Fitting an antibody to a rhodanese-like protein

A histidine sits on a loop just beyond an arginine-rich helix in our target, a rhodanese-like domain-containing protein from Devosia sp. Its ring can donate a hydrogen bond, accept one, or lie flat against a neighbor. The binder is an antibody Fv, made of VH and VL chains. All structures and outcomes here come from computational predictions of the interface, not from measurements.

Target sequence: MTDLMLPLGEFVAHPDRYVLIDVRDESEFSEQHIAGAIHRPLSMLAAETLRIPDDKLPVAVCGKGGGRSAEAAARLRIAGLHGALWLERGTAGWYQARQGI

Starting design: VH: DVQLQESGPSLVKPSQTLSLTCSVTGDSRTRKHLSWIRKFPGNRLEYMGYVNLFGSTFYNPSLKSRISITRDTSKNQYYLDLNSVTTEDTATYYCANTTLGYWGQGTLVTVSA VL: DIVLTQSPATLSVTPGNSVSLSCRASQSISDFLHWYQQKSHESPRLLIKAASILESGIPSRFSGSGSGTDFTLSINSVETEDFGMYFCQQALTTLLTFGGGTKLEIK

The two are predicted to dock like this:
């Protein structure tokens, strides 16, 4: 499901275009997450509870990308949150990219 | 409410470029994802691709060498260009937001010598 | 590509009777399936999203069921306004694909 993938570089270059939605479990989110991400576990995901600004796109995030986040992005789009994507390499990838500084 | 309307020529000659415009009014949520879909004679529907809020595109691989989908944010318009058309490209063309289920009225384009 | 096979191609029914239309996917698509109605000279109209969720404004005589590969659109007590084409569409992948349609016509 790479079709709906937001490249990590695009997110890093233009974070203001996106709203991250972390779909991992509470314990995973509490341990480590990308700052500013909204927490909505996949099992409890409901698009009507999300307020996404008209000038931003929702981006589902999981631990390593694909998997839960790809499924979440598809569910968000079918539920009316258009343009929903999922983040390449997820939370782990984002932190790994930061280590390269 | 959302209104999508296709416009462009109804007749295009083989080898030319088919160019269509979609004008969108109403709900700003449709600006996040705008698709083009065509219906062939015999009722077969084919998804052509989309452009998103930031200009990123997806194209059906069967069309990738010939298709371009673009947008003009200042005019709230979306464009479909399909190059090197043949009679097999004769179809009714729709712009749509497929996740909200909003479709334009469709425009028949005939490709004929 | 995910292929959707609709059957029957044509379904003749007397108004007042109930019908079921089938859509089968070439691979599991979970519940990522939409149903559309299209009457002559009109744009497609979304009826059912996510296999079973009735779209706002659609009469309750329409319902959808199924998951995985086998999906059904049911119309309880068909009315004369229901005649036309019905398409299923999968929404799992970015390359959206459509079934070949079922024509619902008066018997």
């Amino acid at each position: 499901m790479t079709d709906l993938m937001l490249p990590l570089g695009e997110f890093v270059a233009h974070p203001d275009r996106y709203v991250l939605i972390d779909v991992r479990d509470e314990s995973e989110f509490s341990e480590q997450h990308i700052a500013g991400a909204i927490h909505r576990p996949l099992s409890m995901l409901a698009a009507e509870t999300l307020r996404i600004p008209d000038d931003k796109l929702p981006v589902a995030v999981c631990g390593k990308g694909g998997g839960r986040s790809a499924e979440a992005a598809a569910r968000l789009r079918i539920a009316g949150l258009h343009g929903a994507l999922w983040l390449e390499r997820g939370t782990a990838g984002w932190y790994q990219a930061r280590q390269g500084i | 409410d959302v209104q999508l309307q296709e416009s462009g020529p109804s007749l295009v000659k083989p080898s030319q470029t088919l160019s269509l415009t979609c004008s969108v009014t109403g709900d700003s949520r449709t600006r996040k994802h705008l698709s083009w879909i065509r219906k062939f004679p015999g009722n077969r529907l084919e998804y052509m691709g989309y452009v998103n809020l930031f200009g990123s595109t997806f194209y059906n691989p069967s069309l990738k060498s010939r298709i371009s989908i673009t947008r003009d944010t200042s005019k709230n318009q979306y464009y479909l260009d399909l190059n090197s058309v043949t009679t097999e490209d004769t179809a009714t063309y729709y712009c749509a937001n497929t996740t909200l289920g909003y479709w334009g009225q469709g425009t028949l384009v005939t490709v004929s010598a | 590509d995910i292929v959707l096979t609709q059957s029957p191609a044509t379904l003749s029914v007397t108004p007042g009777n109930s019908v079921s239309l089938s859509c089968r996917a070439s691979q599991s698509i979970s519940d990522f399936l939409h149903w559309y109605q299209q009457k002559s000279h009109e744009s497609p109209r979304l009826l059912i999203k996510a296999a079973s969720i009735l779209e706002s404004g659609i009469p309750s005589r329409f319902s959808g069921s199924g998951s995985g590969t086998d999906f059904t659109l049911s119309i309880n007590s068909v009315e004369t306004e229901d005649f036309g084409m019905y398409f299923c569409q999968q929404a799992l992948t970015t390359l959206l694909t459509f079934g070949g349609g079922t024509k619902l016509e008066i018997k």

Numbering is sequential along each chain. Binder residues are marked VH or VL, and all others belong to the target. Each candidate is built on the baseline, the best design so far, and compared with it. The first baseline is the starting design, which cannot be placed on the target with confidence.

Problem: What would you expect from VH N52D/L53M?

Solution: Expect weaker binding. These mutations give CDR-H2 a negative charge and a more flexible hydrophobic side chain. The placement stays uncertain, so contacts cannot explain the loss.

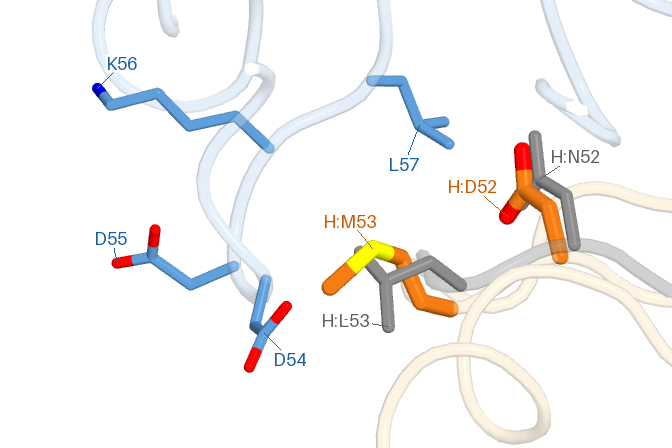
VH N52D/L53M near target D54, D55, K56 and L57, with old side chains gray, new ones orange and target residues blue. In every panel, a dashed line is a polar contact in that particular model; the discussion ignores those that don't recur across predictions.

Problem: Does predicted binding survive VH R29W/F54S intact?

Solution: No, it weakens. CDR-H1 trades a charge for a bulky ring while CDR-H2 gives up a ring. Without a reliable pose, neither mutation can be singled out.

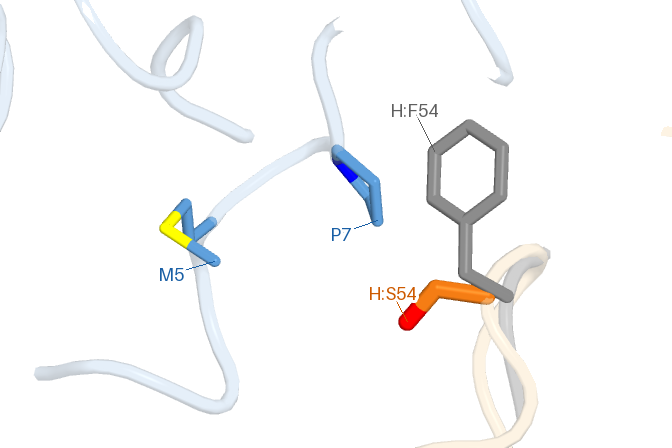
VH F54S near target M5 and P7, with the old binder overlaid on the new pose.

Problem: What's the likely effect of VH N52Y/F54D with VL T94H?

Solution: Likely a loss in binding. The Fv still finds no convincing position. This candidate and the previous one both make VH F54 polar, which may hint that its ring is useful, but other mutations cloud both cases.

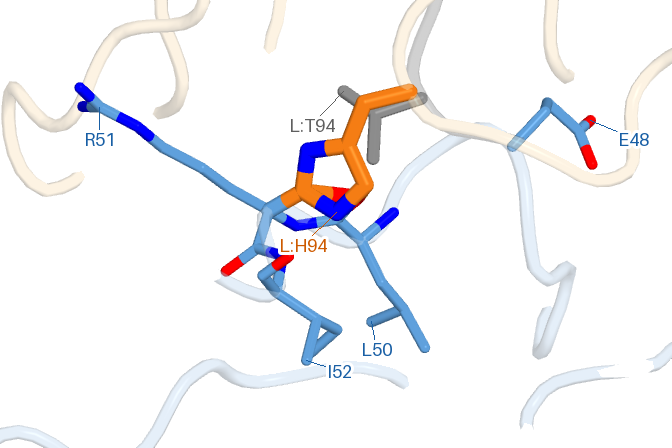
VL T94H near target E48, L50, R51 and I52, with the old binder overlaid on the new pose.

Problem: Is VH K32A deleterious to predicted binding?

Solution: No, it is advantageous. A credible pose appears, with the new CDR-H1 alanine resting against H82, the target's loop histidine. As the only mutation, it earns the credit. The long, charged lysine plausibly obstructed a close approach that a methyl group allows. This becomes the baseline.

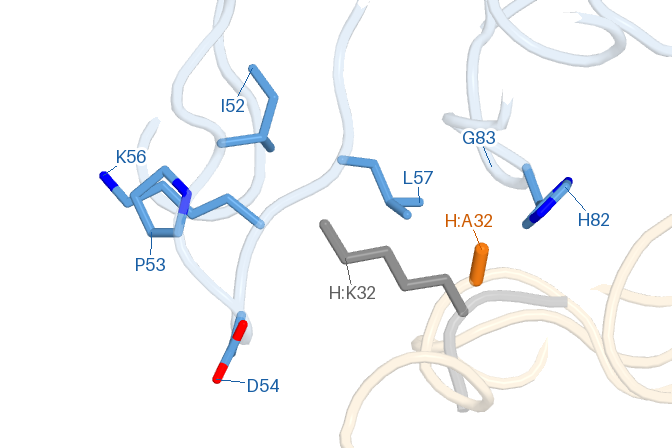
VH K32A with nearby target residues, including D54, L57 and H82.

Problem: Is VL L92I/L96Y an upgrade over the baseline?

Solution: Yes, it's a predicted upgrade. Neither CDR-L3 leucine has a lasting contact, nor does the new VL I92, but VL Y96 hydrogen-bonds to R77 on the target helix. Its hydroxyl offers arginine a partner that leucine cannot. That is the likelier explanation, though the mutations are not tested apart. Both carry forward.

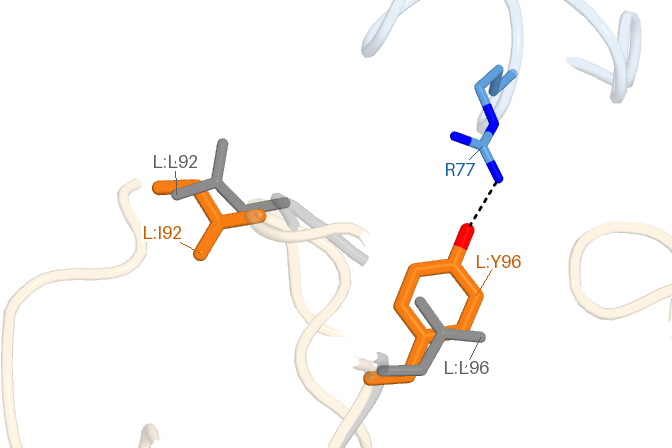
VL L92I/L96Y beside target R77.

Problem: What would you expect from VH H33I/T99D/L100Q?

Solution: Expect stronger binding. In CDR-H3, VH T99 touches and hydrogen-bonds to both R77 and H82. The aspartate gives up those bonds for a salt bridge to R77, and still lies against it. VH Q100 keeps the leucine's contact with H82, while VH I33 touches H82 as the histidine did and adds G83.

Elsewhere, VH Y50 meets L4, VH F58 meets D3, and the framework residue VL K49 hydrogen-bonds to the I78 backbone. Charge pairing is an appealing explanation, but the credit is shared. All three mutations join the baseline.

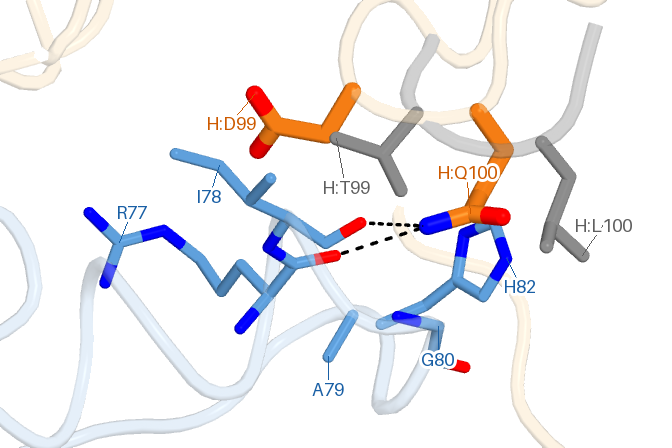
VH T99D/L100Q beside target R77, I78, G80 and H82.

Problem: Does predicted binding survive VH Q100K with VL F32L intact?

Solution: No, it weakens. VL F32 in CDR-L1 spreads across E71, A74, R75 and I78, whereas the smaller leucine reaches only R75 and I78. VH K100 still touches H82 but brings positive charge toward an arginine-rich region. Contacts from VH I33, VH Y50 and VH L53 lapse, although VL A91 gains I78 and VL Y96 renews a bond to R77 that had faded. Either mutation could be responsible.

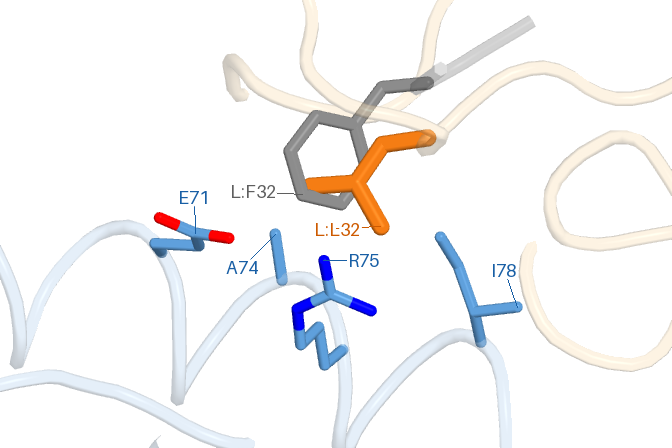
VL F32L beside target E71, A74, R75 and I78.

Problem: What's the likely effect of VL S30F/D31G/L96 restoration, that is, VL S30F/D31G/Y96L?

Solution: Likely a large loss in binding, and the pose becomes unreliable. In the baseline, VL S30 only brushes R75 and VL Y96 only brushes R77, but VL D31 forms a salt bridge with R75. Removing that carboxylate is the leading suspect, though all three mutations strip polar partners from the arginines.

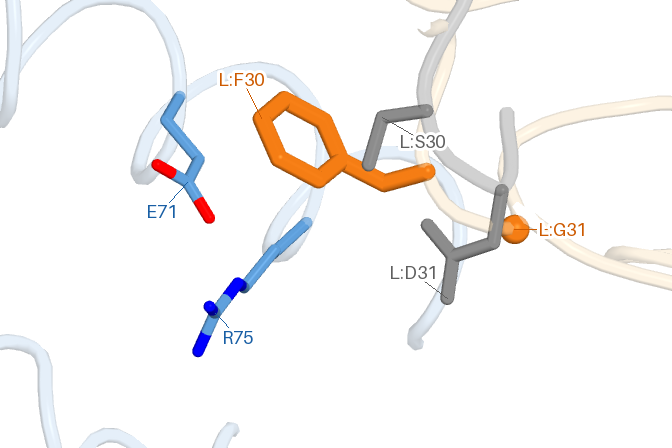
VL S30F/D31G near target E71 and R75.

Problem: Is VH Y50F with VL D31W deleterious to predicted binding?

Solution: Yes, severely. The tryptophan leans on R75 and I78 but cannot replace the aspartate's salt bridge. VH F50, lacking the tyrosine hydroxyl, lets go of L4, and VH I33, VH L53 and VH F58 also lose contacts. A second steep drop without VL D31 suggests its charge matters, although the hydroxyl may matter too.

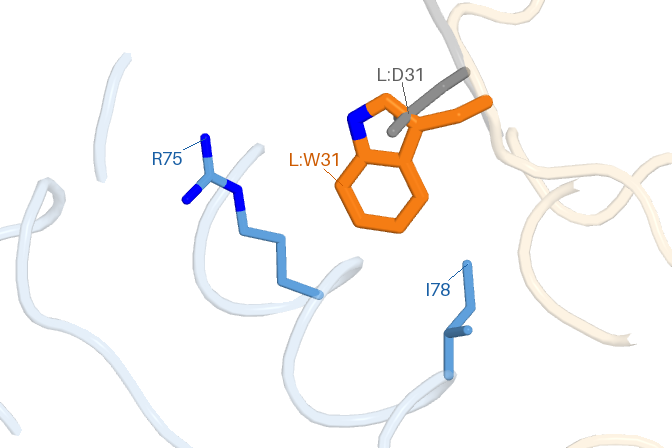
VL D31W beside target R75 and I78.

Problem: Is VH S56F an upgrade over the baseline?

Solution: No, it's a predicted downgrade. The CDR-H2 serine has no consistent partner, while the phenylalanine reaches E10. VH R31 gains hydrogen bonds to the backbone of I52 and P53, but VH I33 loses H82 and VH L53 loses K56. A nonpolar ring is a poor companion for glutamate, which may be why the exchange does not pay.

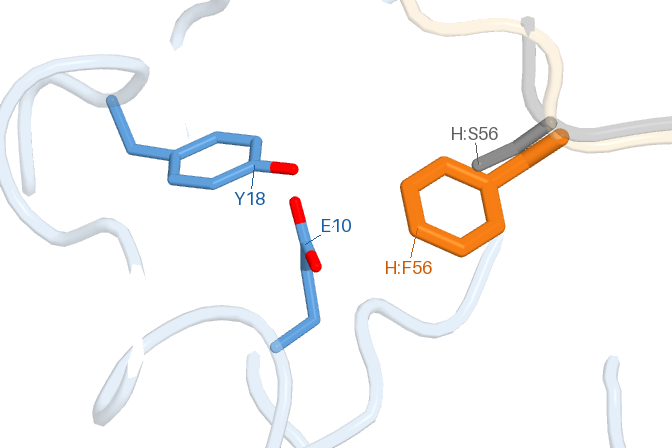
VH S56F near target E10 and Y18.

Problem: What would you expect from VH Q100E with VL T93S?

Solution: Expect roughly unchanged binding. VH E100 stays against H82 and adds a hydrogen bond to it. VL S93 hydrogen-bonds to D3, where the threonine only grazes M1 and D3. The new bonds may do little more than replace bonds to water. The baseline stays.

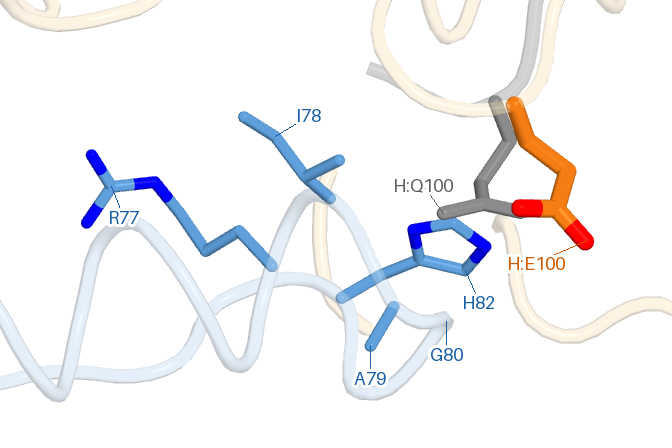
VH Q100E beside target R77, G80 and H82.

Problem: Does predicted binding survive VH F58Y with VL F32L intact?

Solution: Yes, and it improves. VH Y58 keeps the phenylalanine's contact with D3 and adds T2, polar company that suits a hydroxyl. VL L32 holds A74 and R75 but gives up E71 and I78. VH R31 settles against I52 and hydrogen-bonds to the backbone of I52 and P53, while VH I33 leaves H82 and G83, and VH L53 leaves K56.

VL F32L loses alongside VH Q100K yet wins here, so its partner mutation seems to matter, and its own effect is unresolved. Both mutations enter the baseline.

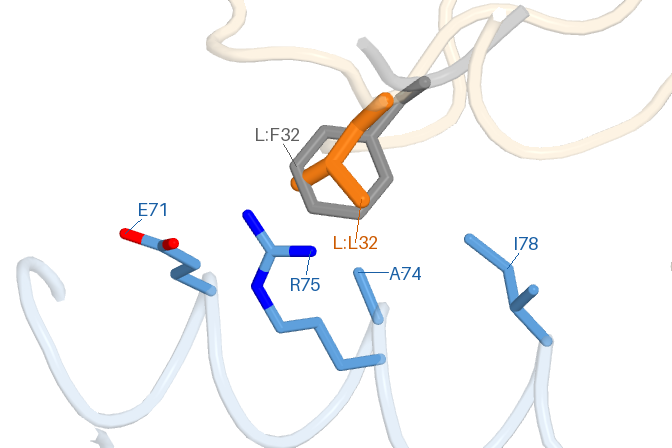
VL F32L beside target E71, A74, R75 and I78.

Problem: What's the likely effect of VH R31T/D99P with VL I92D?

Solution: Likely a large loss in binding. VH R31 bonds to the I52 and P53 backbone, lies against I52, L57 and H82, and forms a salt bridge with D54. The short threonine keeps none of this. Proline likewise abandons the VH D99 salt bridge to R77, and VL D92 merely grazes M1 where the isoleucine grazes A74 and R77.

The pose shifts. VH I33 and VH N97 take over from VH A32 and VH Q100 at H82, and VH Y50 loses its bond to the L4 backbone. Removing both charged anchors probably explains much of the drop.

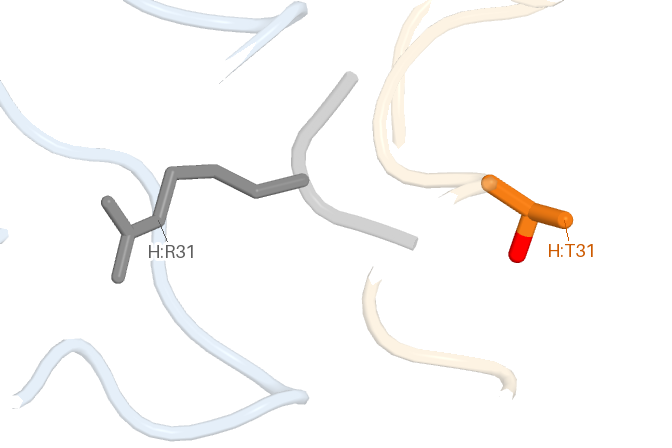
VH R31T, with the old binder overlaid on the new pose and no target residue near enough to draw.

Problem: Is VH T30R deleterious to predicted binding?

Solution: No, it is neutral. The threonine has no regular contact, while the arginine forms a salt bridge with D54 and touches D55. VH R29 also reaches H82. However, VH R31 loses its own bridge to D54, so the charge pair appears simply to change hands. The baseline stays.

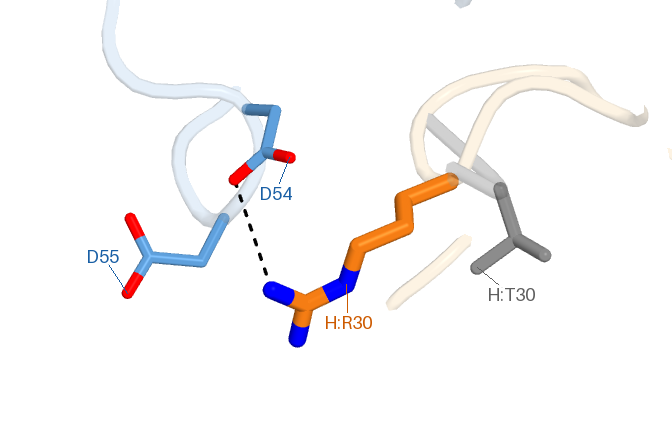
VH T30R beside target D54 and D55.

Problem: Is VH R31S with VL L32G/T93Y an upgrade over the baseline?

Solution: No, it's a large predicted downgrade. Serine loses the whole VH R31 network, and glycine loses the leucine's hold on A74 and R75. Nearby, VL S30 and VL D31 lose their bonds to R75, and VL A50 leaves I78. VL Y93 sits more firmly against D3 than the threonine, and VH I33 and VH N97 pick up H82, but this apparently cannot offset loosening both CDR-H1 and CDR-L1.

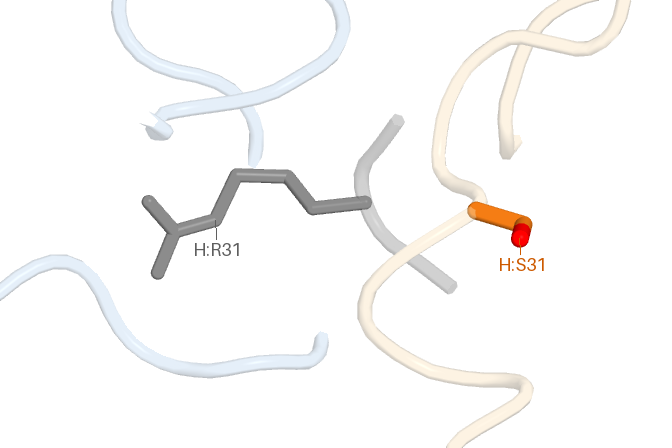
VH R31S, with the old binder overlaid on the new pose and no target residue close enough to show.

Problem: What would you expect from VH T30R with VL T94V?

Solution: Expect weaker binding. VH R30 again pairs with D54, and VH R29 reaches H82. VL V94 presses against D3 and L4, where the threonine only skims D3, but VH Y50 loses its hydrogen bond to the L4 backbone. Since VH T30R alone is neutral, suspicion falls on the valine, which may crowd this polar spot.

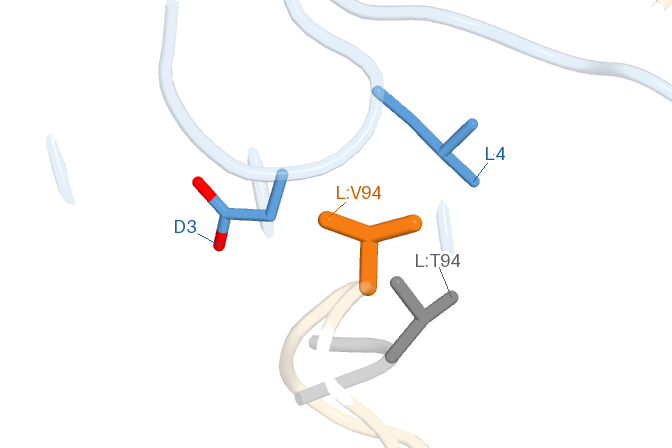
VL T94V beside target D3 and L4.

Problem: Does predicted binding survive VH S56F intact on the current baseline?

Solution: No, it weakens sharply. The phenylalanine again touches E10 where the serine has no stable partner. This time the losses are on the other chain: VL L32 leaves A74 and VL A50 leaves I78. The ring may tip the Fv away from the helix. In both backgrounds, the predictions prefer the small serine.

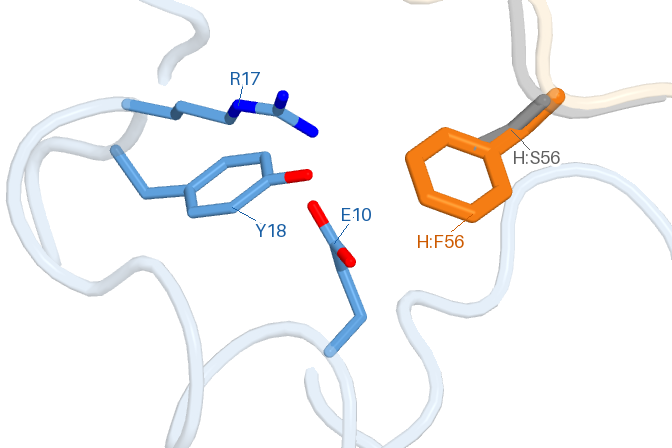
VH S56F near target E10, R17 and Y18.

The best design overall carries VH K32A/H33I/F58Y/T99D/L100Q and VL F32L/L92I/L96Y. Its predicted binding is far better than that of the starting design, with moderate confidence in the interface.

Final design: VH: DVQLQESGPSLVKPSQTLSLTCSVTGDSRTRAILSWIRKFPGNRLEYMGYVNLFGSTYYNPSLKSRISITRDTSKNQYYLDLNSVTTEDTATYYCANTDQGYWGQGTLVTVSA VL: DIVLTQSPATLSVTPGNSVSLSCRASQSISDLLHWYQQKSHESPRLLIKAASILESGIPSRFSGSGSGTDFTLSINSVETEDFGMYFCQQAITTLYTFGGGTKLEIK

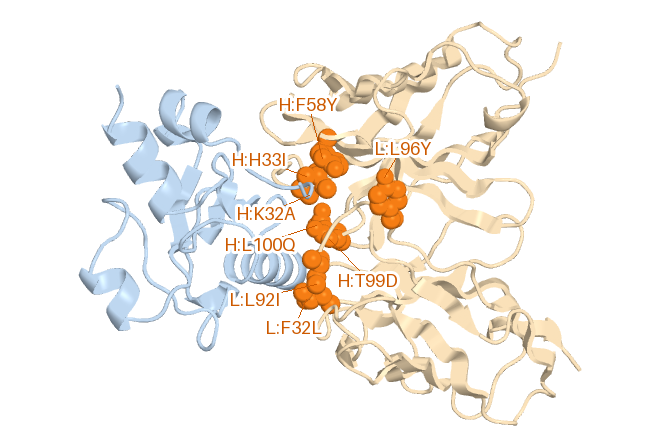
The final complex, with the target pale blue, the binder pale orange and side chains that differ from the start as orange spheres.

So what does this target want? The predictions favor matching its charges: aspartates at VH 99 and VL 31 for R77 and R75, and an arginine at VH 31 that reaches D54 and the I52 and P53 backbone. At H82 they favor a small side chain at VH 32, the one gain traced to a single mutation, with glutamine or possibly glutamate at VH 100.

Around these anchors, the favored model covers the helix at A74, R75 and I78 with VL L32, VL H34, VL K49 and VL A50, while VL S30 hydrogen-bonds to R75. Hydrophobic VH L53 and VH F54 cover L57, the latter also meeting R17 and Y18. Tyrosines at VH 50 and VH 58, helped by VH I33 and the VL L95 backbone, hold the N-terminal stretch from T2 to L4.

The predictions disfavor lysine at VH 32, phenylalanine at VH 56 and probably valine at VL 94. The steepest losses mostly come from candidates that remove a charged anchor, though always alongside other mutations. A second arginine competing for D54 brings no predicted gain, so judge each new contact by what it displaces.